The target was the molybdenum-pterin binding domain-containing protein from Pseudomonadota.

Target sequence: MGDCVKISARNRLKGSIVEVRKGQTTAHVRIDVGGGSVVTASITNEAVDELGLAVGQVCYAIIKASDVMVGLES

Starting binder sequence: SHVSVTATILKDGDLIVTVDGQTYTFKKDGDKYLAKVDGVVIIATSKDLVEEIAEVVAEILVGADDVEVEIEEEDDDS

The predicted pose of the binder on its target:
């Protein structure tokens, strides 16, 4: 079973960066997308520095439909 | 208003989005594509999302909802 009906990859989530946490080589960028939900993106420390990512910036997360997993409560 | 957007997938995997003569490079970072457009960060999980990426860029820059997207791949053999 596919993860959903046929969709055209329309998962774009607008939010604000609320945390940028660098690890050894990769950083976790946390994006508050409203409703108490936070999306975490893993990107390289270099990308964080090159783009000047910082808390408070507006961010769009554009997510391929096949990368979204459906969990059901039951 | 009508806004035309061209998206070009480069040989090394980067994506170039051009809106109204302005060019924005989405750098490939692992399996993700990243840029900052007019102070707004865009993180996309696949180049297959090029149409959605272009729409977001156009919305950020000109506020347009009616966007015509042309997708090109460059072959660096010249």
């Amino acid at each position: 079973m596919g993860d959903c009906v046929k969709i055209s990859a329309r998962n774009r989530l607008k939010g604000s960066i609320v945390e940028v946490r660098k690890g050894q080589t990769t950083a976790h960028v946390r994006i508050d997308v409203g409703g108490g939900s936070v999306v975490t993106a893993s990107i390289t420390n270099e990308a964080v520095d090159e783009l000047g990512l910082a808390v408070g910036q507006v961010c769009y997360a554009i997510i391929k439909a096949s990368d979204v997993m459906v969990g059901l409560e039951s | 208003s009508h806004v035309s957007v061209t998206a070009t997938i480069l040989k090394d995997g980067d994506l170039i989005v051009t809106v109204d003569g302005q060019t924005y490079t989405f750098k490939k970072d692992g399996d993700k594509y990243l840029a900052k457009v007019d102070g707004v960060v865009i993180i996309a999980t696949s180049k297959d999302l090029v149409e959605e990426i272009a729409e977001v860029v156009a919305e950020i820059l000109v506020g347009a909802d009616d966007v015509e997207v042309e997708i090109e791949e460059e072959d660096d053999d010249s």

All structures and scored effects were computational predictions, and none was confirmed by experiment.

The first design combined the binder substitutions K27L, T45S and E59P and was inferior by the score to the starting sequence, which remained the reference (the best design so far). L27 gained packing against target A47 and E50, but S45 lost contact with target I63 and D67, and P59 gave up a salt bridge to target R12. Proline may also have strained the binder helix, although its effect was not isolated.

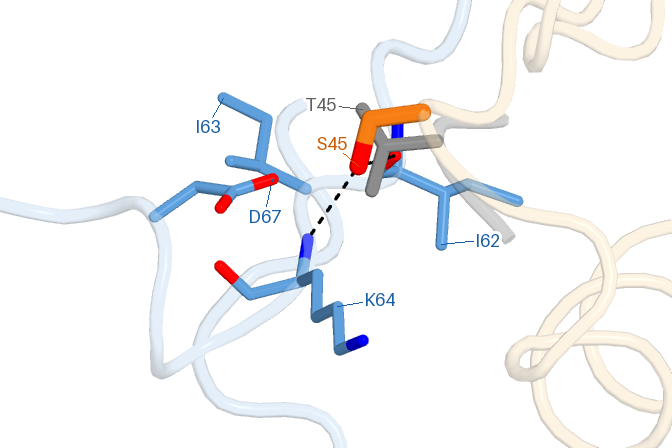
T45S beside target I62, I63, K64 and D67, with the old side chain gray, the new one orange and target residues blue. Dashes in these pictures mark polar contacts in a single prediction; some don't hold up in repeat predictions, and the text doesn't count them.

With S46Q and E52S, predicted affinity was far lower. Q46 lay against target K64 as the serine had, and binder position 52 only grazed the target before and after. Binder T45 lost its packing on target I63, but the contacts did not explain so large a decline.

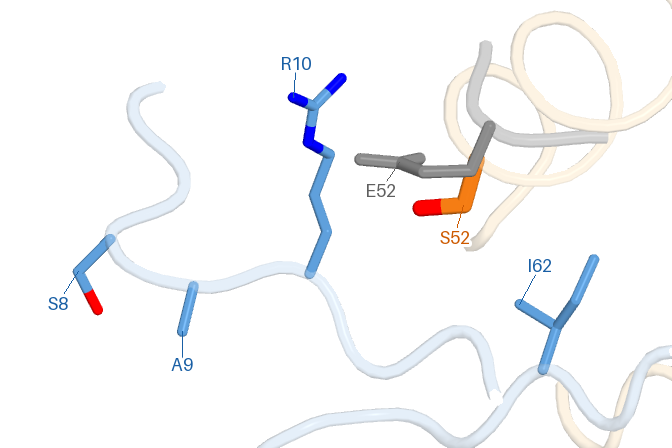
E52S near target S8, A9, R10 and I62.

D29Q, V41M and I43N together were predicted to be very harmful, and no reliable complex emerged. In the reference, binder D29 hydrogen-bonded to target T44, while binder V41 and I43 paired through their backbones with target V58, Y60 and I62. Polar asparagine probably suited the nonpolar surface at target A41 and C59 poorly.

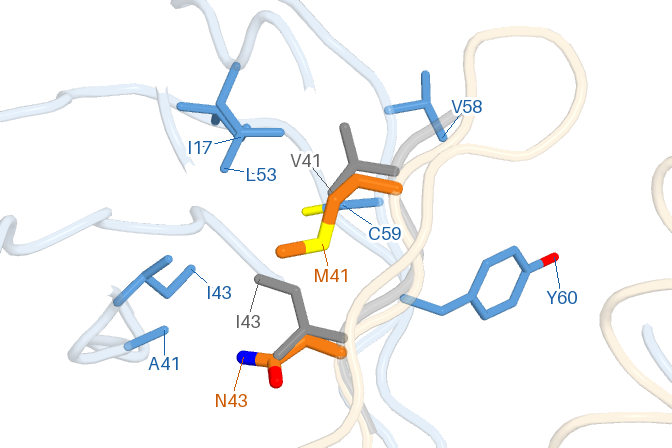
V41M and I43N among target A41, L53, V58, C59 and Y60.

The design carrying D29M, T45V and V56A was far inferior by the score and could not be placed with confidence. Methionine and valine lacked the polar groups that had bonded to target T44 and D67, and alanine offered less surface to target R12, Y60 and I62. Any of these losses may have contributed.

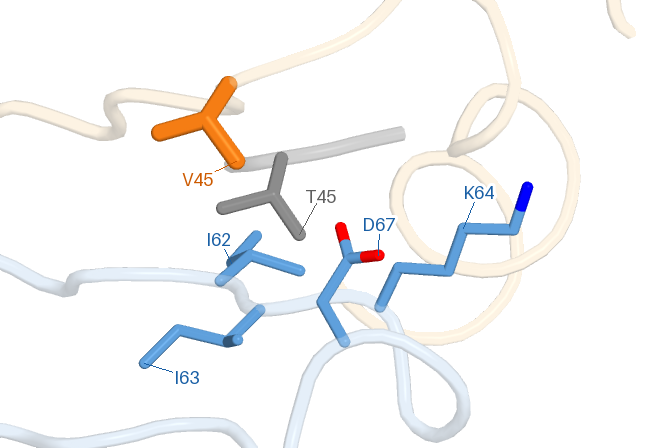
T45V beside target I62, I63, K64 and D67.

S46M with L49Y gave much lower predicted affinity and an uncertain binding mode. Both original loop residues had rested on target K64, with binder L49 also covering target I62 and I63. The bulkier pair may have crowded this stretch.

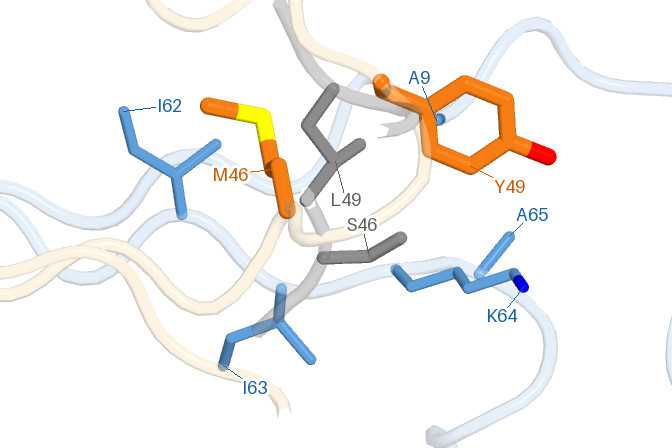
L49Y and S46M, laid onto the reference pose, near target I62, I63, K64 and A65.

The combination of A35Y, I42A and A44I was predicted to be severely harmful, leaving no dependable pose. Binder I42 had packed against target I62, whereas the two alanines had only brushed target L51 and I62. Redistributing so much bulk may have disturbed the binder sheet that met the target strand.

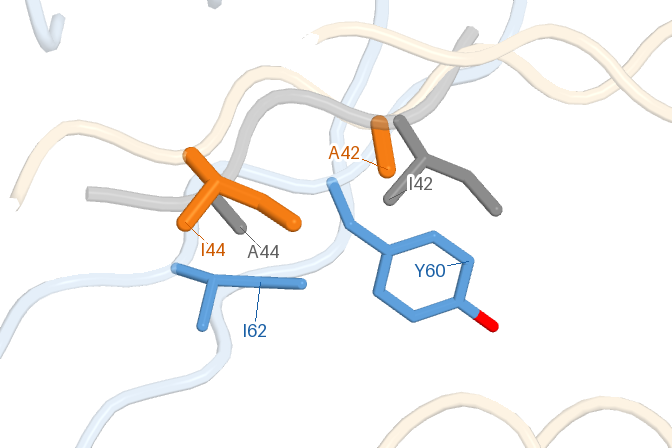
I42A and A44I beside target Y60 and I62.

When A35Y was joined instead by I42V and T45G, the design was far inferior by the score, and its position on the target was unresolved. Glycine removed the side chain that had reached target I63 and D67 and may have loosened the loop. The tyrosine shared with the preceding design was another suspect, but it had not been tested alone.

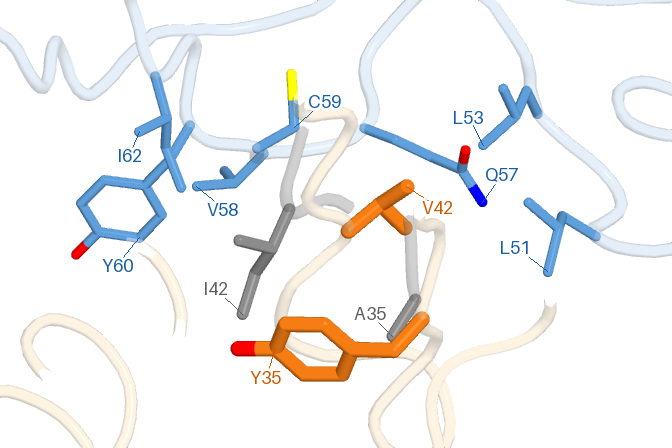
I42V and A35Y with target L51, L53, C59, Y60 and I62.

Predicted affinity was lower with K32L, I43M and I60W. M43 preserved the backbone pairing while exchanging target A41 for I31 and A61, and W60 reached target K14 as well as Y60. L32, however, could not replace the lysine's hydrogen bond to the backbone of target S42, a loss that may have outweighed the new packing.

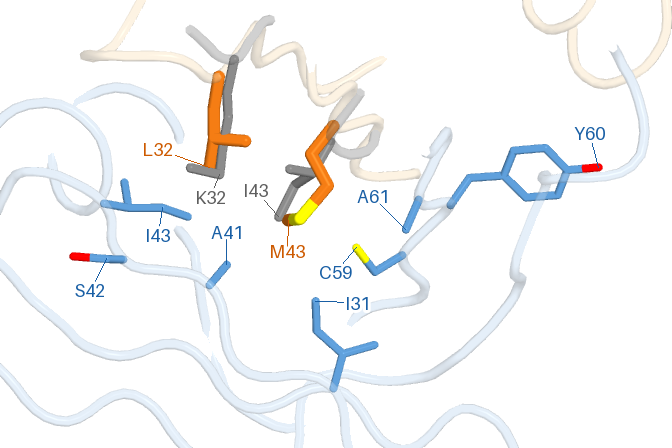
I43M and K32L among target I31, A41, S42, C59 and A61.

L34I, I53M and V56A were predicted to be harmless but brought no clear gain, so the reference stood. I34 covered target I43 and L51 as leucine had. M53 and A56 made only glancing contact with target I62, while binder E52 settled against it. Close packing from these two substituted helix positions therefore seemed dispensable.

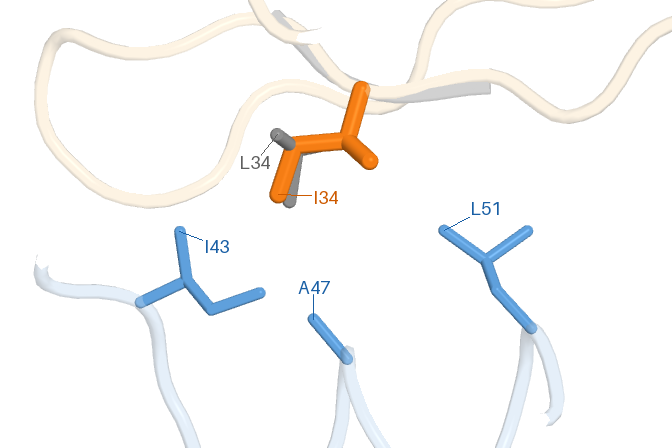
L34I beside target I43, A47 and L51.

A design with S46D, L49Q and E52W was inferior by the score. D46 added a salt bridge to target K64, and W52 spread over target R10, N11 and I62. Q49, in contrast, retained little of the leucine's contact with target I62, I63 and K64, suggesting that this nonpolar packing was worth more than the additions.

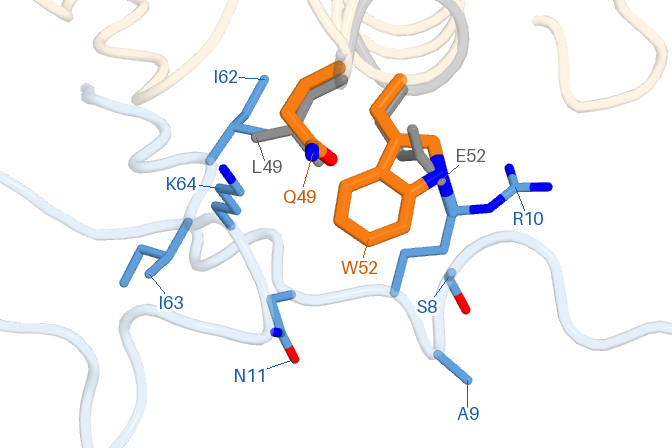
E52W and L49Q near target R10, N11, I62, I63 and K64.

For A35V, V41Q and E52M, predicted affinity was far lower. Q41 kept the strand pairing and added hydrogen bonds to target Q57 and the L51 backbone, M52 gained packing on target N11, R12 and I62, and V35 remained peripheral. These contacts did not account for the decline. Partial burial of an amide, or crowding within the binder at position 35, may have been responsible.

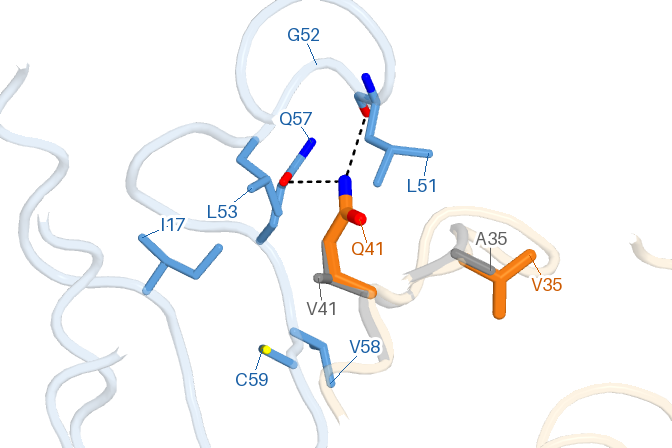
V41Q and A35V among target L51, L53, Q57 and C59.

D14N and E59N were predicted to be helpful, and this design became the reference. Binder position 14 had no stable target contact in either form. N59 lost the salt bridge to target R12 and merely skimmed Y60, so no new interaction explained the gain. Removing two negative charges from an acidic binder may have improved its overall electrostatics.

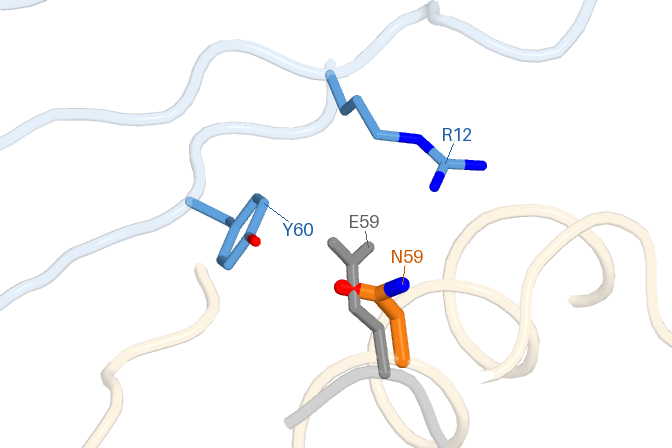
E59N beside target R12 and Y60.

Added to this reference, A35V, V41L and E55T were predicted to be harmful. L41 retained the backbone pairing and its contacts with target L53 and C59 but lost Q57, and V35 still hardly met target L51. T55 removed the remaining salt bridge to target R12, a plausible cost that could not be separated from the other substitutions.

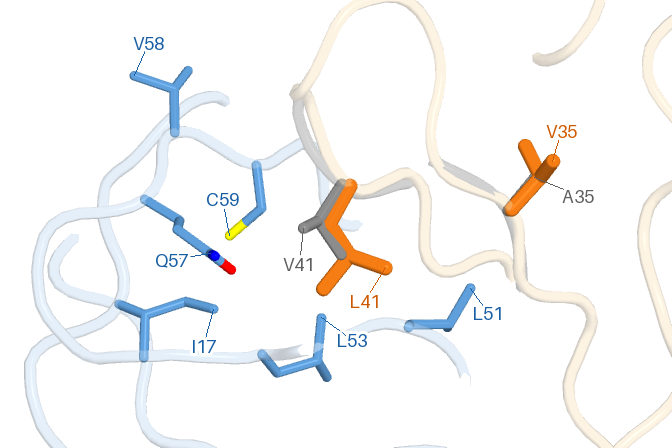
V41L and A35V among target L51, L53, Q57 and C59.

S4N, L49D and E70T produced a design far inferior by the score. Binder positions 4 and 70 made no lasting contact with the target. D49 formed a salt bridge to target K64 but abandoned I62 and I63, and the neighbouring binder residues T45 and S46 also lost packing. As with glutamine, a polar residue appeared to be a poor replacement for this leucine.

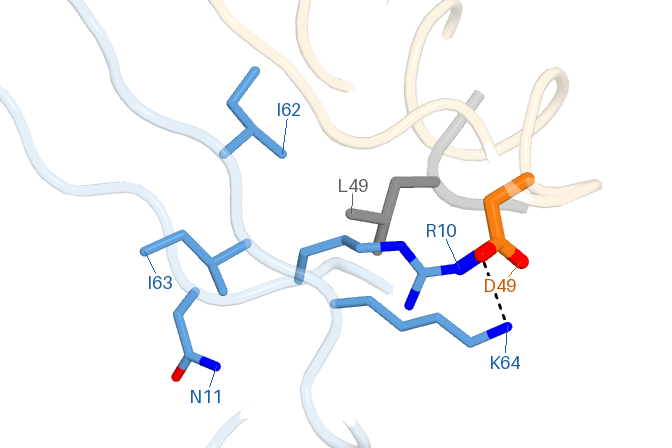
L49D near target I62, I63 and K64.

After K36R and E55Y, predicted affinity was lower. R36 maintained the hydrogen bonds to the backbone of target L51 and G52 and added one to Q57. Y55 leaned on target R12 in place of the salt bridge. Both designs that removed binder E55 had thus declined, consistent with a preference for an acid there.

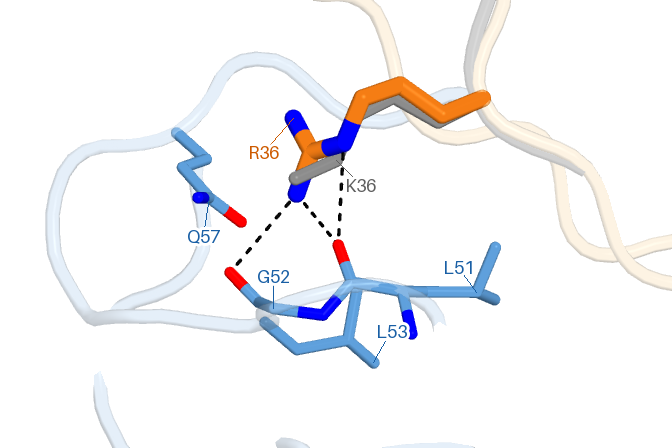
K36R beside target L51, G52, L53 and Q57.

The design combining K27L, A35G and T45S was superior by the score and became the reference. L27 traded a salt bridge to target E50 for packing on E50 and L51, and binder I43 gained contact with target I43. G35 stayed marginal, while S45 kept its bonds to the backbone of target I62 and K64 but released I63 and D67. Since K27L and T45S had also appeared in the first design, the proline was a likely liability there, although A35G and the changed background could also explain the difference.

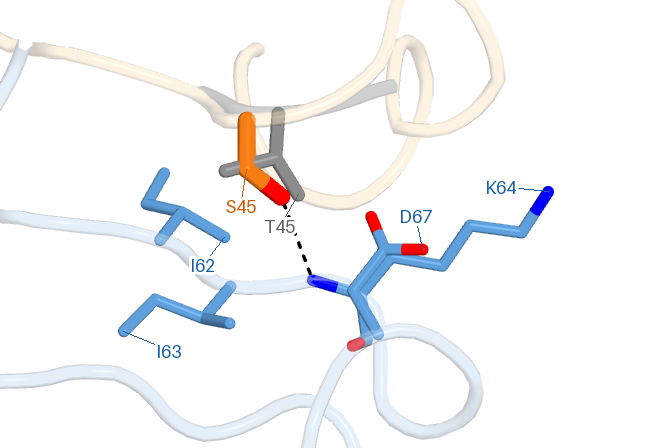
T45S with target I62, I63, K64 and D67.

With K28R, L34V and N59K, predicted affinity was higher, and all three were retained. R28, like the lysine before it, made no persistent target contact. V34 kept target L51 but lost target I43, and K59 only brushed target R12 and Y60. The contacts left the gain unexplained, but valine's preference for strands or a further reduction in net negative charge may have contributed.

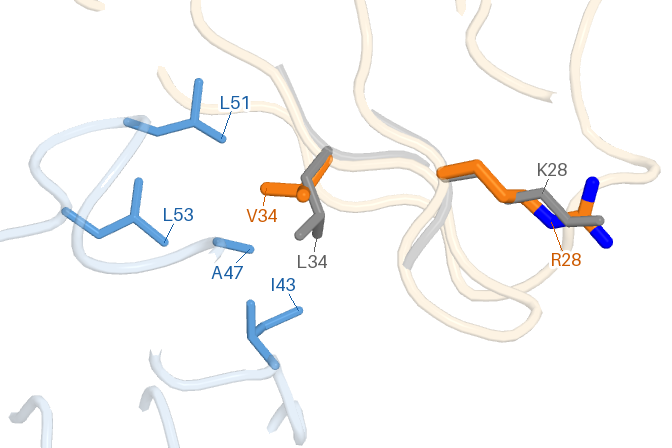
L34V and K28R with target I43, A47, L51 and L53.

This design was the best overall, with a confidently modelled interface and far higher predicted affinity than the start. It carried D14N, K27L, K28R, L34V, A35G, T45S and E59K.

Final binder sequence: SHVSVTATILKDGNLIVTVDGQTYTFLRDGDKYVGKVDGVVIIASSKDLVEEIAEVVAKILVGADDVEVEIEEEDDDS

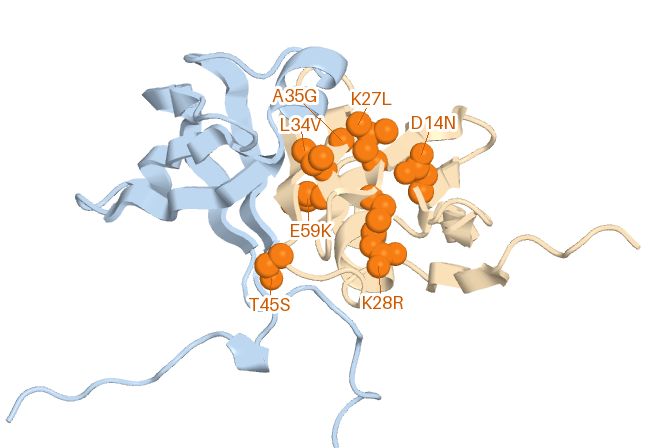
The final complex, with the target pale blue, the binder pale orange and side chains that differ from the start as orange spheres.

Taken together, the predictions favored a binder that paired a strand with target V58, Y60 and I62 and lined it with branched nonpolar side chains at binder positions 40 to 43. In the adjoining loop, they favored serine or threonine at 45 to bond with the target backbone, the unvaried D48 opposite target K64, and leucine at 49 over target I62 and I63. Aliphatic binder residues at 27 and 34 suited target L51, while binder D29, K32 and K36 supplied hydrogen bonds to the target backbone. Binder V56 and I60 covered target Y60, although alanine was tolerated at 56, and binder D66 formed a salt bridge with target K6 in the final complex.

The predictions also favored a less acidic binder, with asparagine or lysine at 59, but with E55 retained, even though its salt bridge was not among the final contacts. They disfavored designs with polar residues at binder positions 41, 43 or 49, residues larger than alanine at 35, replacements for S46, or proline in the helix. Because substitutions were always made in groups, each of these preferences remained an inference.